Researcher: The target is a peptidase from Bacillaceae, possibly one domain of it. The site spans a set of strands and their neighbouring loops and helices, and the binder is a 74-residue minibinder.

Target sequence: MKLKSKLGGMLLSFVLVFTIFQSTASAYNKTGWRFAGTSFISYKWGASLKDGVIKTGWTNAASAWRTSTKDNVRFFYDSKSVNYLTRFTDADSSYYGKMLTTTNSNKMVTKFEGFENDNAVKVSSVAKSTGVHELGHSLGLDHVSGTSIMNSSRDRTKITTPQTDDLNGIKSIYGFKF

Starting binder: SIVKELLKLIKESKDDETKRELVDQIGKVIAEDPSLEDDLDDEELSLLFEYAFKYASDIDKFFKNFKKKFVISE

Folding the sequences together gives this model.
Amino acid sequence: MKLKSKLGGMLLSFVLVFTIFQSTASAYNKTGWRFAGTSFISYKWGASLKDGVIKTGWTNAASAWRTSTKDNVRFFYDSKSVNYLTRFTDADSSYYGKMLTTTNSNKMVTKFEGFENDNAVKVSSVAKSTGVHELGHSLGLDHVSGTSIMNSSRDRTKITTPQTDDLNGIKSIYGFKF
Amino acid sequence: SIVKELLKLIKESKDDETKRELVDQIGKVIAEDPSLEDDLDDEELSLLFEYAFKYASDIDKFFKNFKKKFVISE
């Protein structure tokens, strides 16, 4: 009687530890660069970007990174910034966005240039999702599979903000505890 | 500057094939003299890159010509 109950208790404890241990696997990938600091990352608008879905999408994307990181990552508008967020046109609608990331010899970002394809990006949810994804590249995140803003095959109308895996990536790169 | 003049011609052109030829010509000119990159301000560079994404015959070759080193992510 006592041996069976002790063995059952040990088996349950082992399964609990095993399942907890497996539930924290991380998928994120790193590009190898980062910003030196994330509290005040400036940007301005590119020359061809007009008011509309894409400009609103970039604005909402900056807000999403700020909110999701509890203010540890703040993109903010400054007309004097060397960084810009804008649009382009590509008939291949499978290309939603591009990020050009320039780094110094220490792999710190010195300039970023974000582009959303106005042939592919027609609605605000897609514009926000694309913007969060491209800003994720500037922060040092690379593509993954699964539930992530960095999944290039995601449903852009449903995943529009950083996900748990994306935030784990940011914490790993920058040492944040949020 | 020759790069500014070519960029102006791209803006004025109505023909996609002409725009492609002019974008490719800017790439060649900068490859021959990388200091010409400095003739463009941030707004002019932004516009040039938009044209390059749409019209450049070889996007990777076009961007490789610049003194500034960057990585293109998608």

Modeller: All structures and outcomes here are computed predictions, not measurements. The starting binder meets the target through its fourth helix and a C-terminal strand. Each mutant is built from, and compared with, the best design so far, called the reference.

Researcher: Binder Phe49, in the fourth helix, rests against target Leu100, Glu113 and Phe115. Weaker or stronger: the binder with Phe49 to Tyr?

Modeller: Much weaker, as predicted, with no reliable placement on the target. The added hydroxyl may be costly to bury against this largely nonpolar patch.

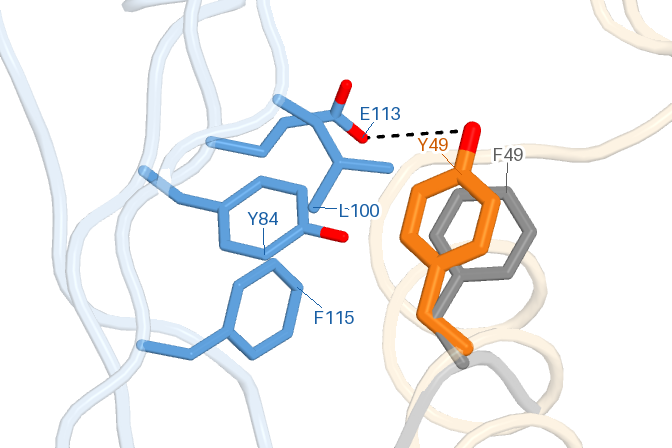
Phe49 to Tyr near target Tyr84, Leu100, Glu113 and Phe115, with the old side chain gray, the new one orange and target residues blue. In every panel, a dashed line is a polar contact in that particular model; some don't hold up in repeat predictions, and the text doesn't count them.

Researcher: Phe70, in the binder's strand, touches target Leu100 and Thr102. Should I expect Phe70 to Lys to leave binding intact, or change it?

Modeller: Change it for the better, the prediction says. Lys70 hydrogen-bonds to target Thr102 and forms a salt bridge with Glu113. Those polar partners probably suit an amine better than a ring, although binder Glu50 loses its hydrogen bond to target Thr86 and binder Lys54 leaves target Thr89. This mutant becomes the reference.

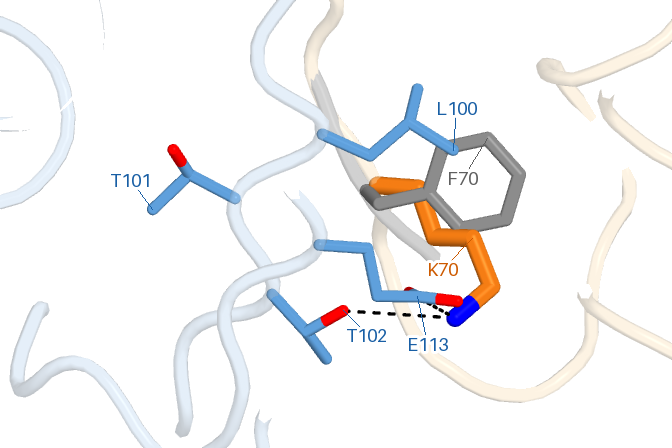
Phe70 to Lys beside target Leu100, Thr102 and Glu113.

Researcher: Phe63, in the binder's fifth helix, leans on target Leu100. Is Phe63 to Tyr expected to keep, gain or lose binding?

Modeller: It is expected to lose a great deal. No dependable bound arrangement emerges, so I can only infer that a hydroxyl is unwelcome at this hydrophobic contact.

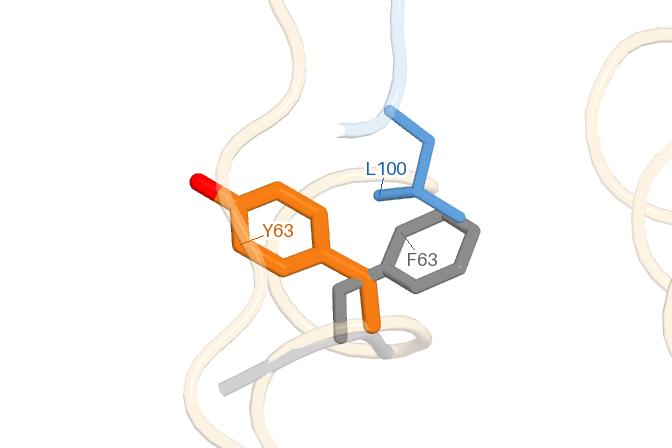
Phe63 to Tyr beside target Leu100.

Researcher: Binder Val71 touches target Trp33 and pairs backbones with Thr101, while binder Ile72 lies against target Leu100. I need a binder at least as good as the reference. Does Val71 to Leu with Ile72 to Asn clear that bar?

Modeller: Yes, and it is predicted to surpass it by far. The strand shifts register by one residue. Leu71 now lies against target Lys98 and Leu100, while Asn72 pairs backbones with target Met99 and touches His137. Binder Lys69 takes over from Lys70 at target Thr102 and Glu113, and binder Lys68 gains a backbone hydrogen bond to target Thr103.

Side chains along a strand point to alternating sides, so the new register plausibly matches them better to their surroundings. Neither swap can be credited alone, and both enter the reference.

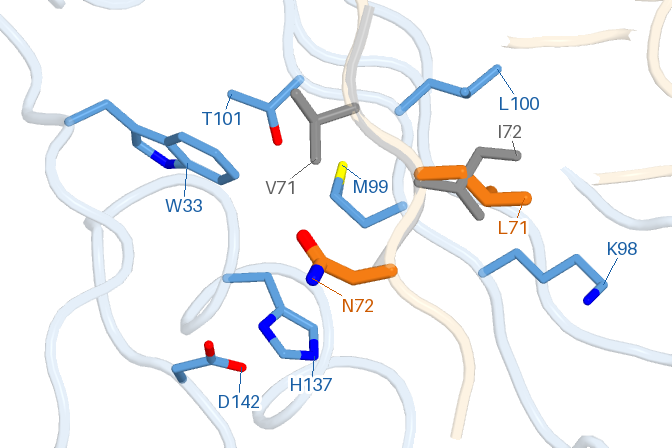
Val71 to Leu and Ile72 to Asn among target Trp33, Lys98, Met99, Leu100, Thr101 and His137.

Researcher: Binder Lys68, in the loop before the strand, nestles against target Thr103 besides making that backbone bond. Is Lys68 to Gly bad news for binding?

Modeller: No, it is good news for predicted binding. Gly68 keeps the backbone bond, and binder Lys69 settles against target Thr102. Glycine's flexibility may ease the turn into the strand. The swap is carried forward.

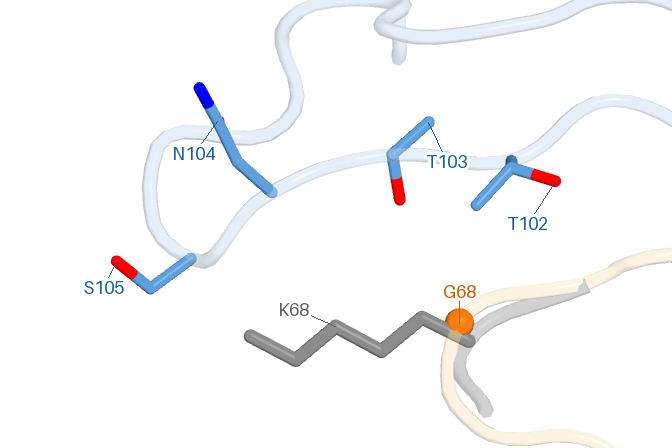
Lys68 to Gly near target Thr102, Thr103, Asn104 and Ser105.

Researcher: The binder's terminal Glu74 pairs backbones with target Tyr96 and Gly97, hydrogen-bonds to His133, and forms salt bridges with Arg154 and Arg156, close to the like-charged Glu134. Weaker or stronger with Glu74 to Asp?

Modeller: Neither, by prediction. Asp74 retains the backbone pairing and the salt bridges, suggesting that the shorter acid reaches well enough. The reference keeps Glu74.

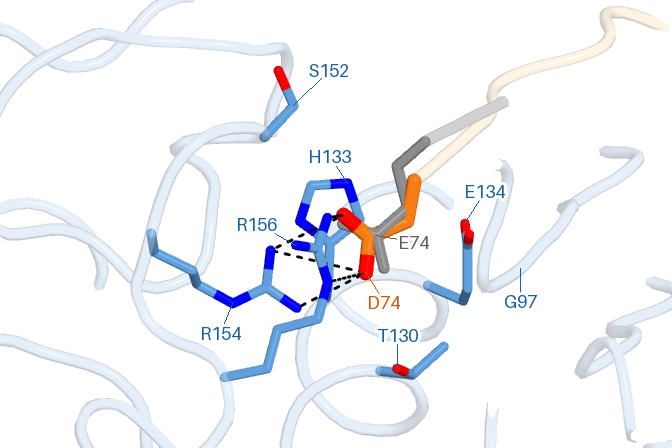
Glu74 to Asp among target Gly97, His133, Glu134, Arg154 and Arg156.

Researcher: Binder Lys70 now lies against target Trp33 and pairs backbones with Thr101. Should I expect Lys70 to Thr to leave binding intact, or change it?

Modeller: Expect it to stay intact. Threonine preserves both contacts, so lysine's charge and length seem dispensable in this register. The swap is not adopted.

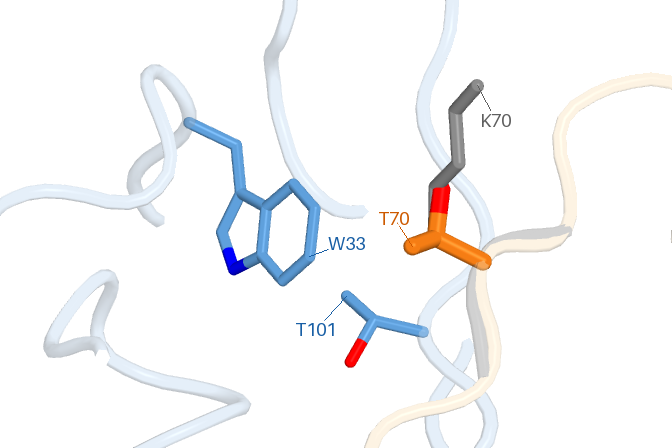
Lys70 to Thr beside target Trp33 and Thr101.

Researcher: Binder Gly68 bonds to the backbone of target Thr103, and binder Asn72 to that of target Met99 while touching His137. Would Gly68 to Gln with Asn72 to Ser keep, gain or lose binding?

Modeller: It is predicted to lose binding. Those contacts all survive, and Gln68 adds packing against target Thr103 and Asn104, so the contacts do not explain the loss. Reduced loop flexibility is possible, but either swap could be responsible.

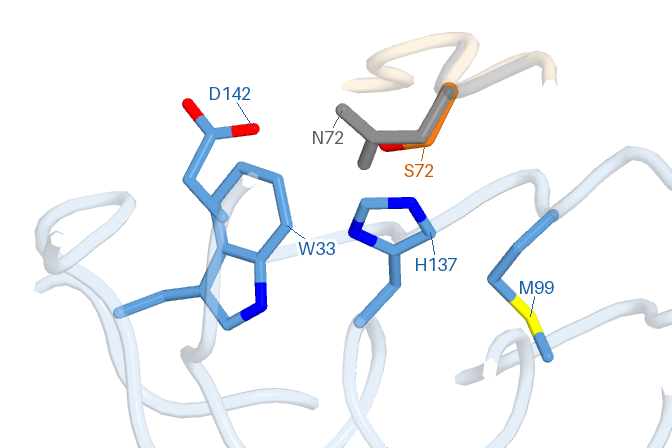
Asn72 to Ser near target Trp33, Met99, His137 and Asp142.

Researcher: Binder Phe49 still sits against target Leu100, Glu113 and Phe115. With the strand rearranged, is Phe49 to Tyr at least as good as the reference?

Modeller: No, its predicted binding falls short. This time the tyrosine is placed against the same target residues, while binder Lys69 shifts its packing from target Thr102 to Leu100. A loss in both backgrounds suggests that this patch prefers a ring without a hydroxyl.

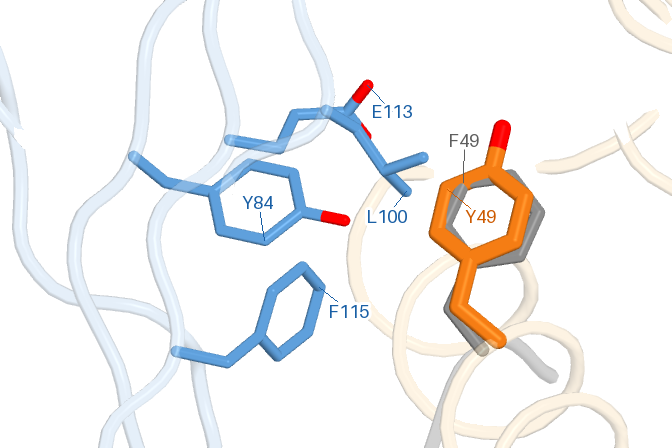
Phe49 to Tyr among target Tyr84, Leu100, Glu113 and Phe115.

Researcher: One helical turn along, binder Phe53 contacts target Phe88, Lys98 and Phe115. Is Phe53 to Trp bad news?

Modeller: Yes, it is bad news for modelled binding. Trp53 keeps those neighbours and also reaches target Leu100, so lost contacts are not the explanation. The larger ring may simply fit less comfortably, and Phe53 stays.

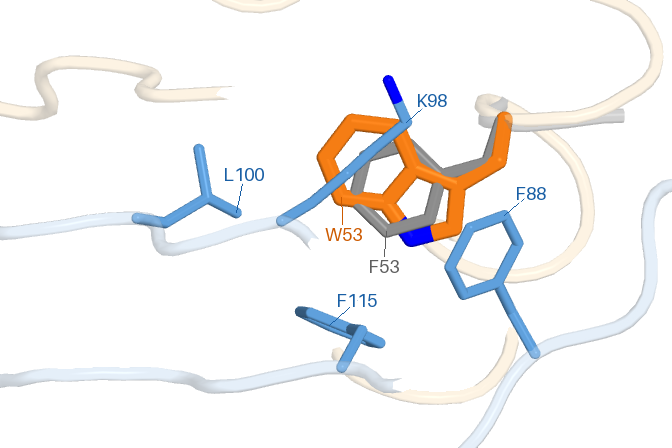
Phe53 to Trp among target Phe88, Lys98, Leu100 and Phe115.

Researcher: Binder Glu50 hydrogen-bonds to target Ser48, forms a salt bridge with Arg87 and touches Phe88. Binder Glu74 pairs with target Arg154 and Arg156. Weaker or stronger: Glu50 to Tyr together with Glu74 to Ser?

Modeller: Far weaker in the prediction. Tyr50 touches only target Thr89. Ser74 keeps its backbone pairing and hydrogen-bonds to target His133, Glu134, His137 and His143, but the salt bridges at both positions disappear. The new hydrogen bonds probably cannot replace that charge pairing, though each swap's share is unknown.

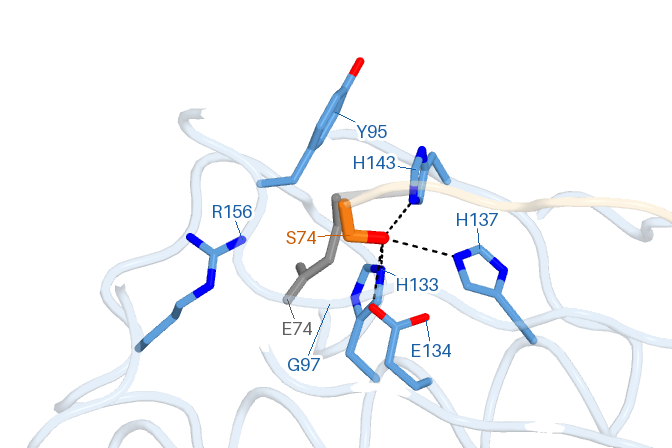
Glu74 to Ser among target His133, Glu134, His137, His143 and Arg156.

Researcher: Binder Lys69 hydrogen-bonds to target Thr102 and pairs its charge with Glu113. Should I expect Lys69 to Leu to leave binding intact, or change it?

Modeller: Expect a change for the worse. Leu69 trades those polar bonds for contact with target Leu100. Farther away, binder Asp42 loses its salt bridge to target Lys44, and binder Glu43 leaves target Ala47. As with Phe70 to Lys before the register shift, this spot appears to prefer lysine to a hydrophobic residue.

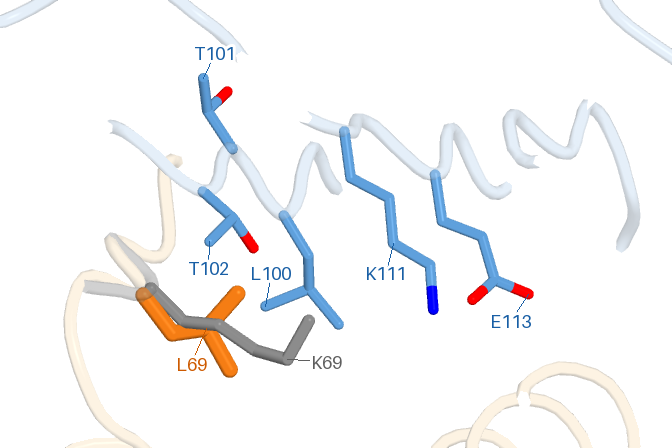
Lys69 to Leu near target Leu100, Thr102, Lys111 and Glu113.

Researcher: Back at binder Lys70, against target Trp33 and Thr101, is Lys70 to His expected to keep, gain or lose binding?

Modeller: It is expected to keep it. His70 holds both contacts and adds a hydrogen bond to target Thr103, without evident benefit. Backbone pairing probably matters more here than side-chain identity. The reference retains Lys70.

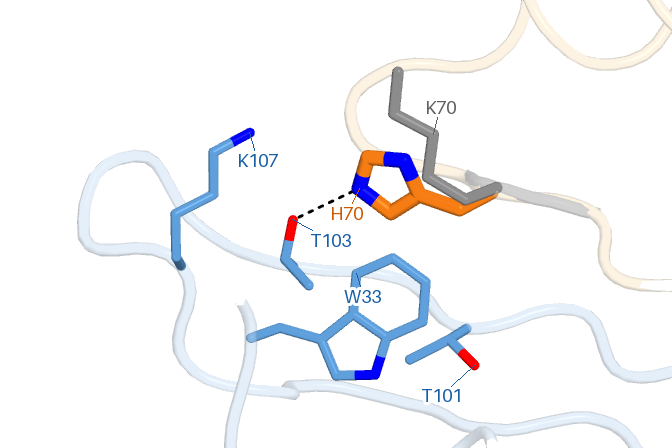
Lys70 to His near target Trp33, Thr101, Thr103 and Lys107.

Researcher: Binder Leu71 rests on target Lys98 and Leu100. I need to match the reference at least. Does Leu71 to Ala clear that bar?

Modeller: No, it is predicted to fall far short. Ala71 only grazes target Met99 and Leu100. Binder Phe53 and Lys69 pick up contact with that leucine, but apparently cannot replace the lost hydrophobic bulk.

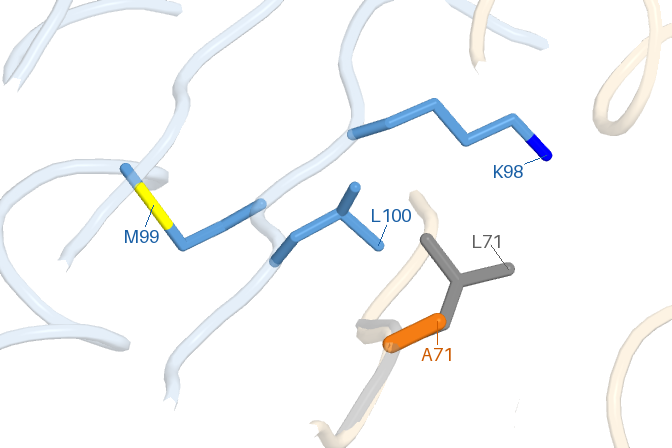
Leu71 to Ala beside target Lys98, Met99 and Leu100.

Researcher: At that same contact with target Lys98 and Leu100, is the binder swap Leu71 to His bad news?

Modeller: Yes, very bad news for predicted binding, and the binder cannot be placed with any certainty. Histidine has bulk but is flat and polar. Together with alanine, it suggests that this position needs both sufficient size and an aliphatic surface.

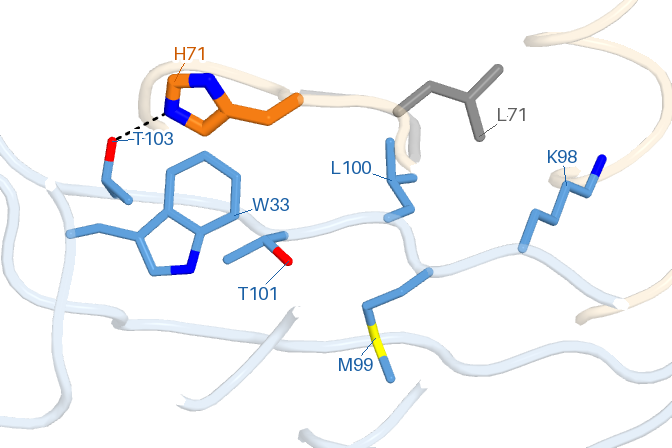
Leu71 to His near target Trp33, Lys98, Met99, Leu100 and Thr101.

Researcher: In the binder's fourth helix, Glu43 touches target Ala47, and binder Ser46 touches target Tyr84. Weaker or stronger with Glu43 to Lys plus Ser46 to Asn?

Modeller: Much weaker, as modelled. Lys43 finds no lasting partner, and Asn46 merely brushes target Leu100. Binder Asp42 also loses its salt bridge to target Lys111, and binder Glu50 its hydrogen bond to target Ser48. Added positive charge near the target's lysines, or extra bulk at position 46, could unseat the helix; this mutant cannot separate the two.

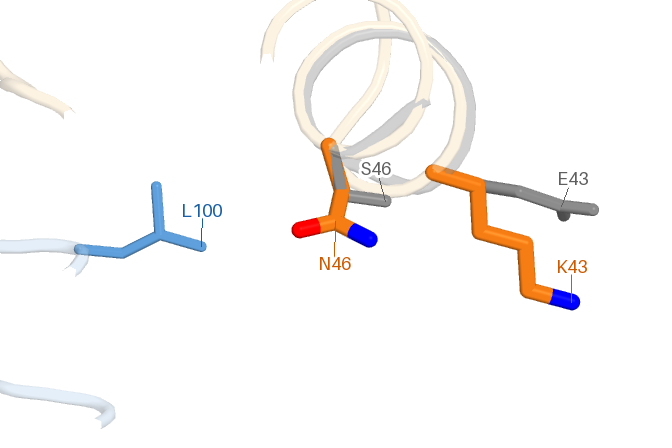
Glu43 to Lys and Ser46 to Asn with target Leu100, the old binder overlaid on the new pose.

Researcher: Binder Phe63 and Leu71 both touch target Leu100, and the latter also meets target Lys98. Should I expect Phe63 to Gln with Leu71 to Phe to leave binding intact, or change it?

Modeller: Expect a large change for the worse. There is no trustworthy bound structure to interpret. Glutamine may remove hydrophobic support, and phenylalanine may crowd the strand, but neither can be singled out.

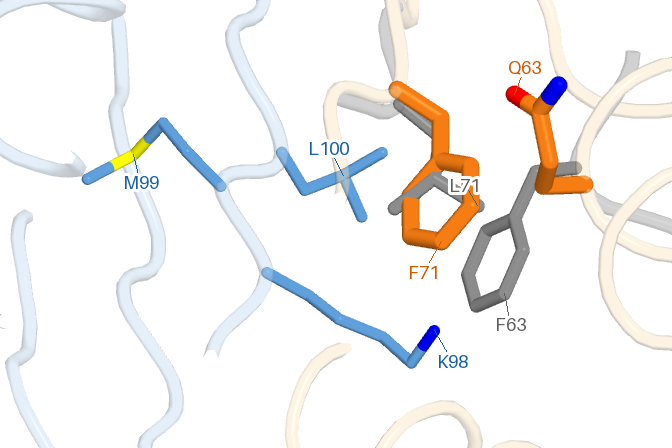
Phe63 to Gln and Leu71 to Phe near target Lys98, Met99 and Leu100.

Researcher: Which design is best overall?

Modeller: The one carrying Lys68 to Gly, Phe70 to Lys, Val71 to Leu and Ile72 to Asn. It is predicted to bind far better than the start, with a confidently modelled interface.

Final binder: SIVKELLKLIKESKDDETKRELVDQIGKVIAEDPSLEDDLDDEELSLLFEYAFKYASDIDKFFKNFKGKKLNSE

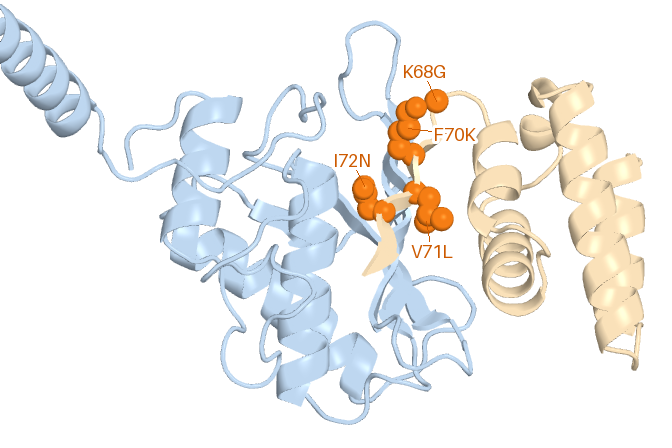
The whole final complex, with the target pale blue, the binder pale orange and side chains that differ from the start as orange spheres.

Researcher: What does this target want from a binder?

Modeller: The predictions favor a strand that pairs backbones with the target from Thr103 to Tyr96. In the binder, that means flexible glycine at 68, lysine at 69 for target Thr102 and Glu113, and leucine at 71 against target Lys98 and Leu100. Asn72 belongs with that leucine, though it is never changed alone. Position 70 accepts lysine, threonine or histidine, and either acid at 74 suits target Arg154 and Arg156.

On the binder's helices, they favor phenylalanine at 49, 53 and 63 over the target's hydrophobic patch of Phe88, Leu100 and Phe115. Binder Asp42 and Glu50 supply salt bridges, and keeping Glu43 with a small Ser46 looks prudent, though the evidence for these comes only from contacts and paired swaps.

They argue against tyrosine at 49 or 63, tryptophan at 53, leucine at 69, a tiny or polar residue at 71, and removing the acids at 50 and 74 together. Extra contacts alone do not ensure better predicted binding.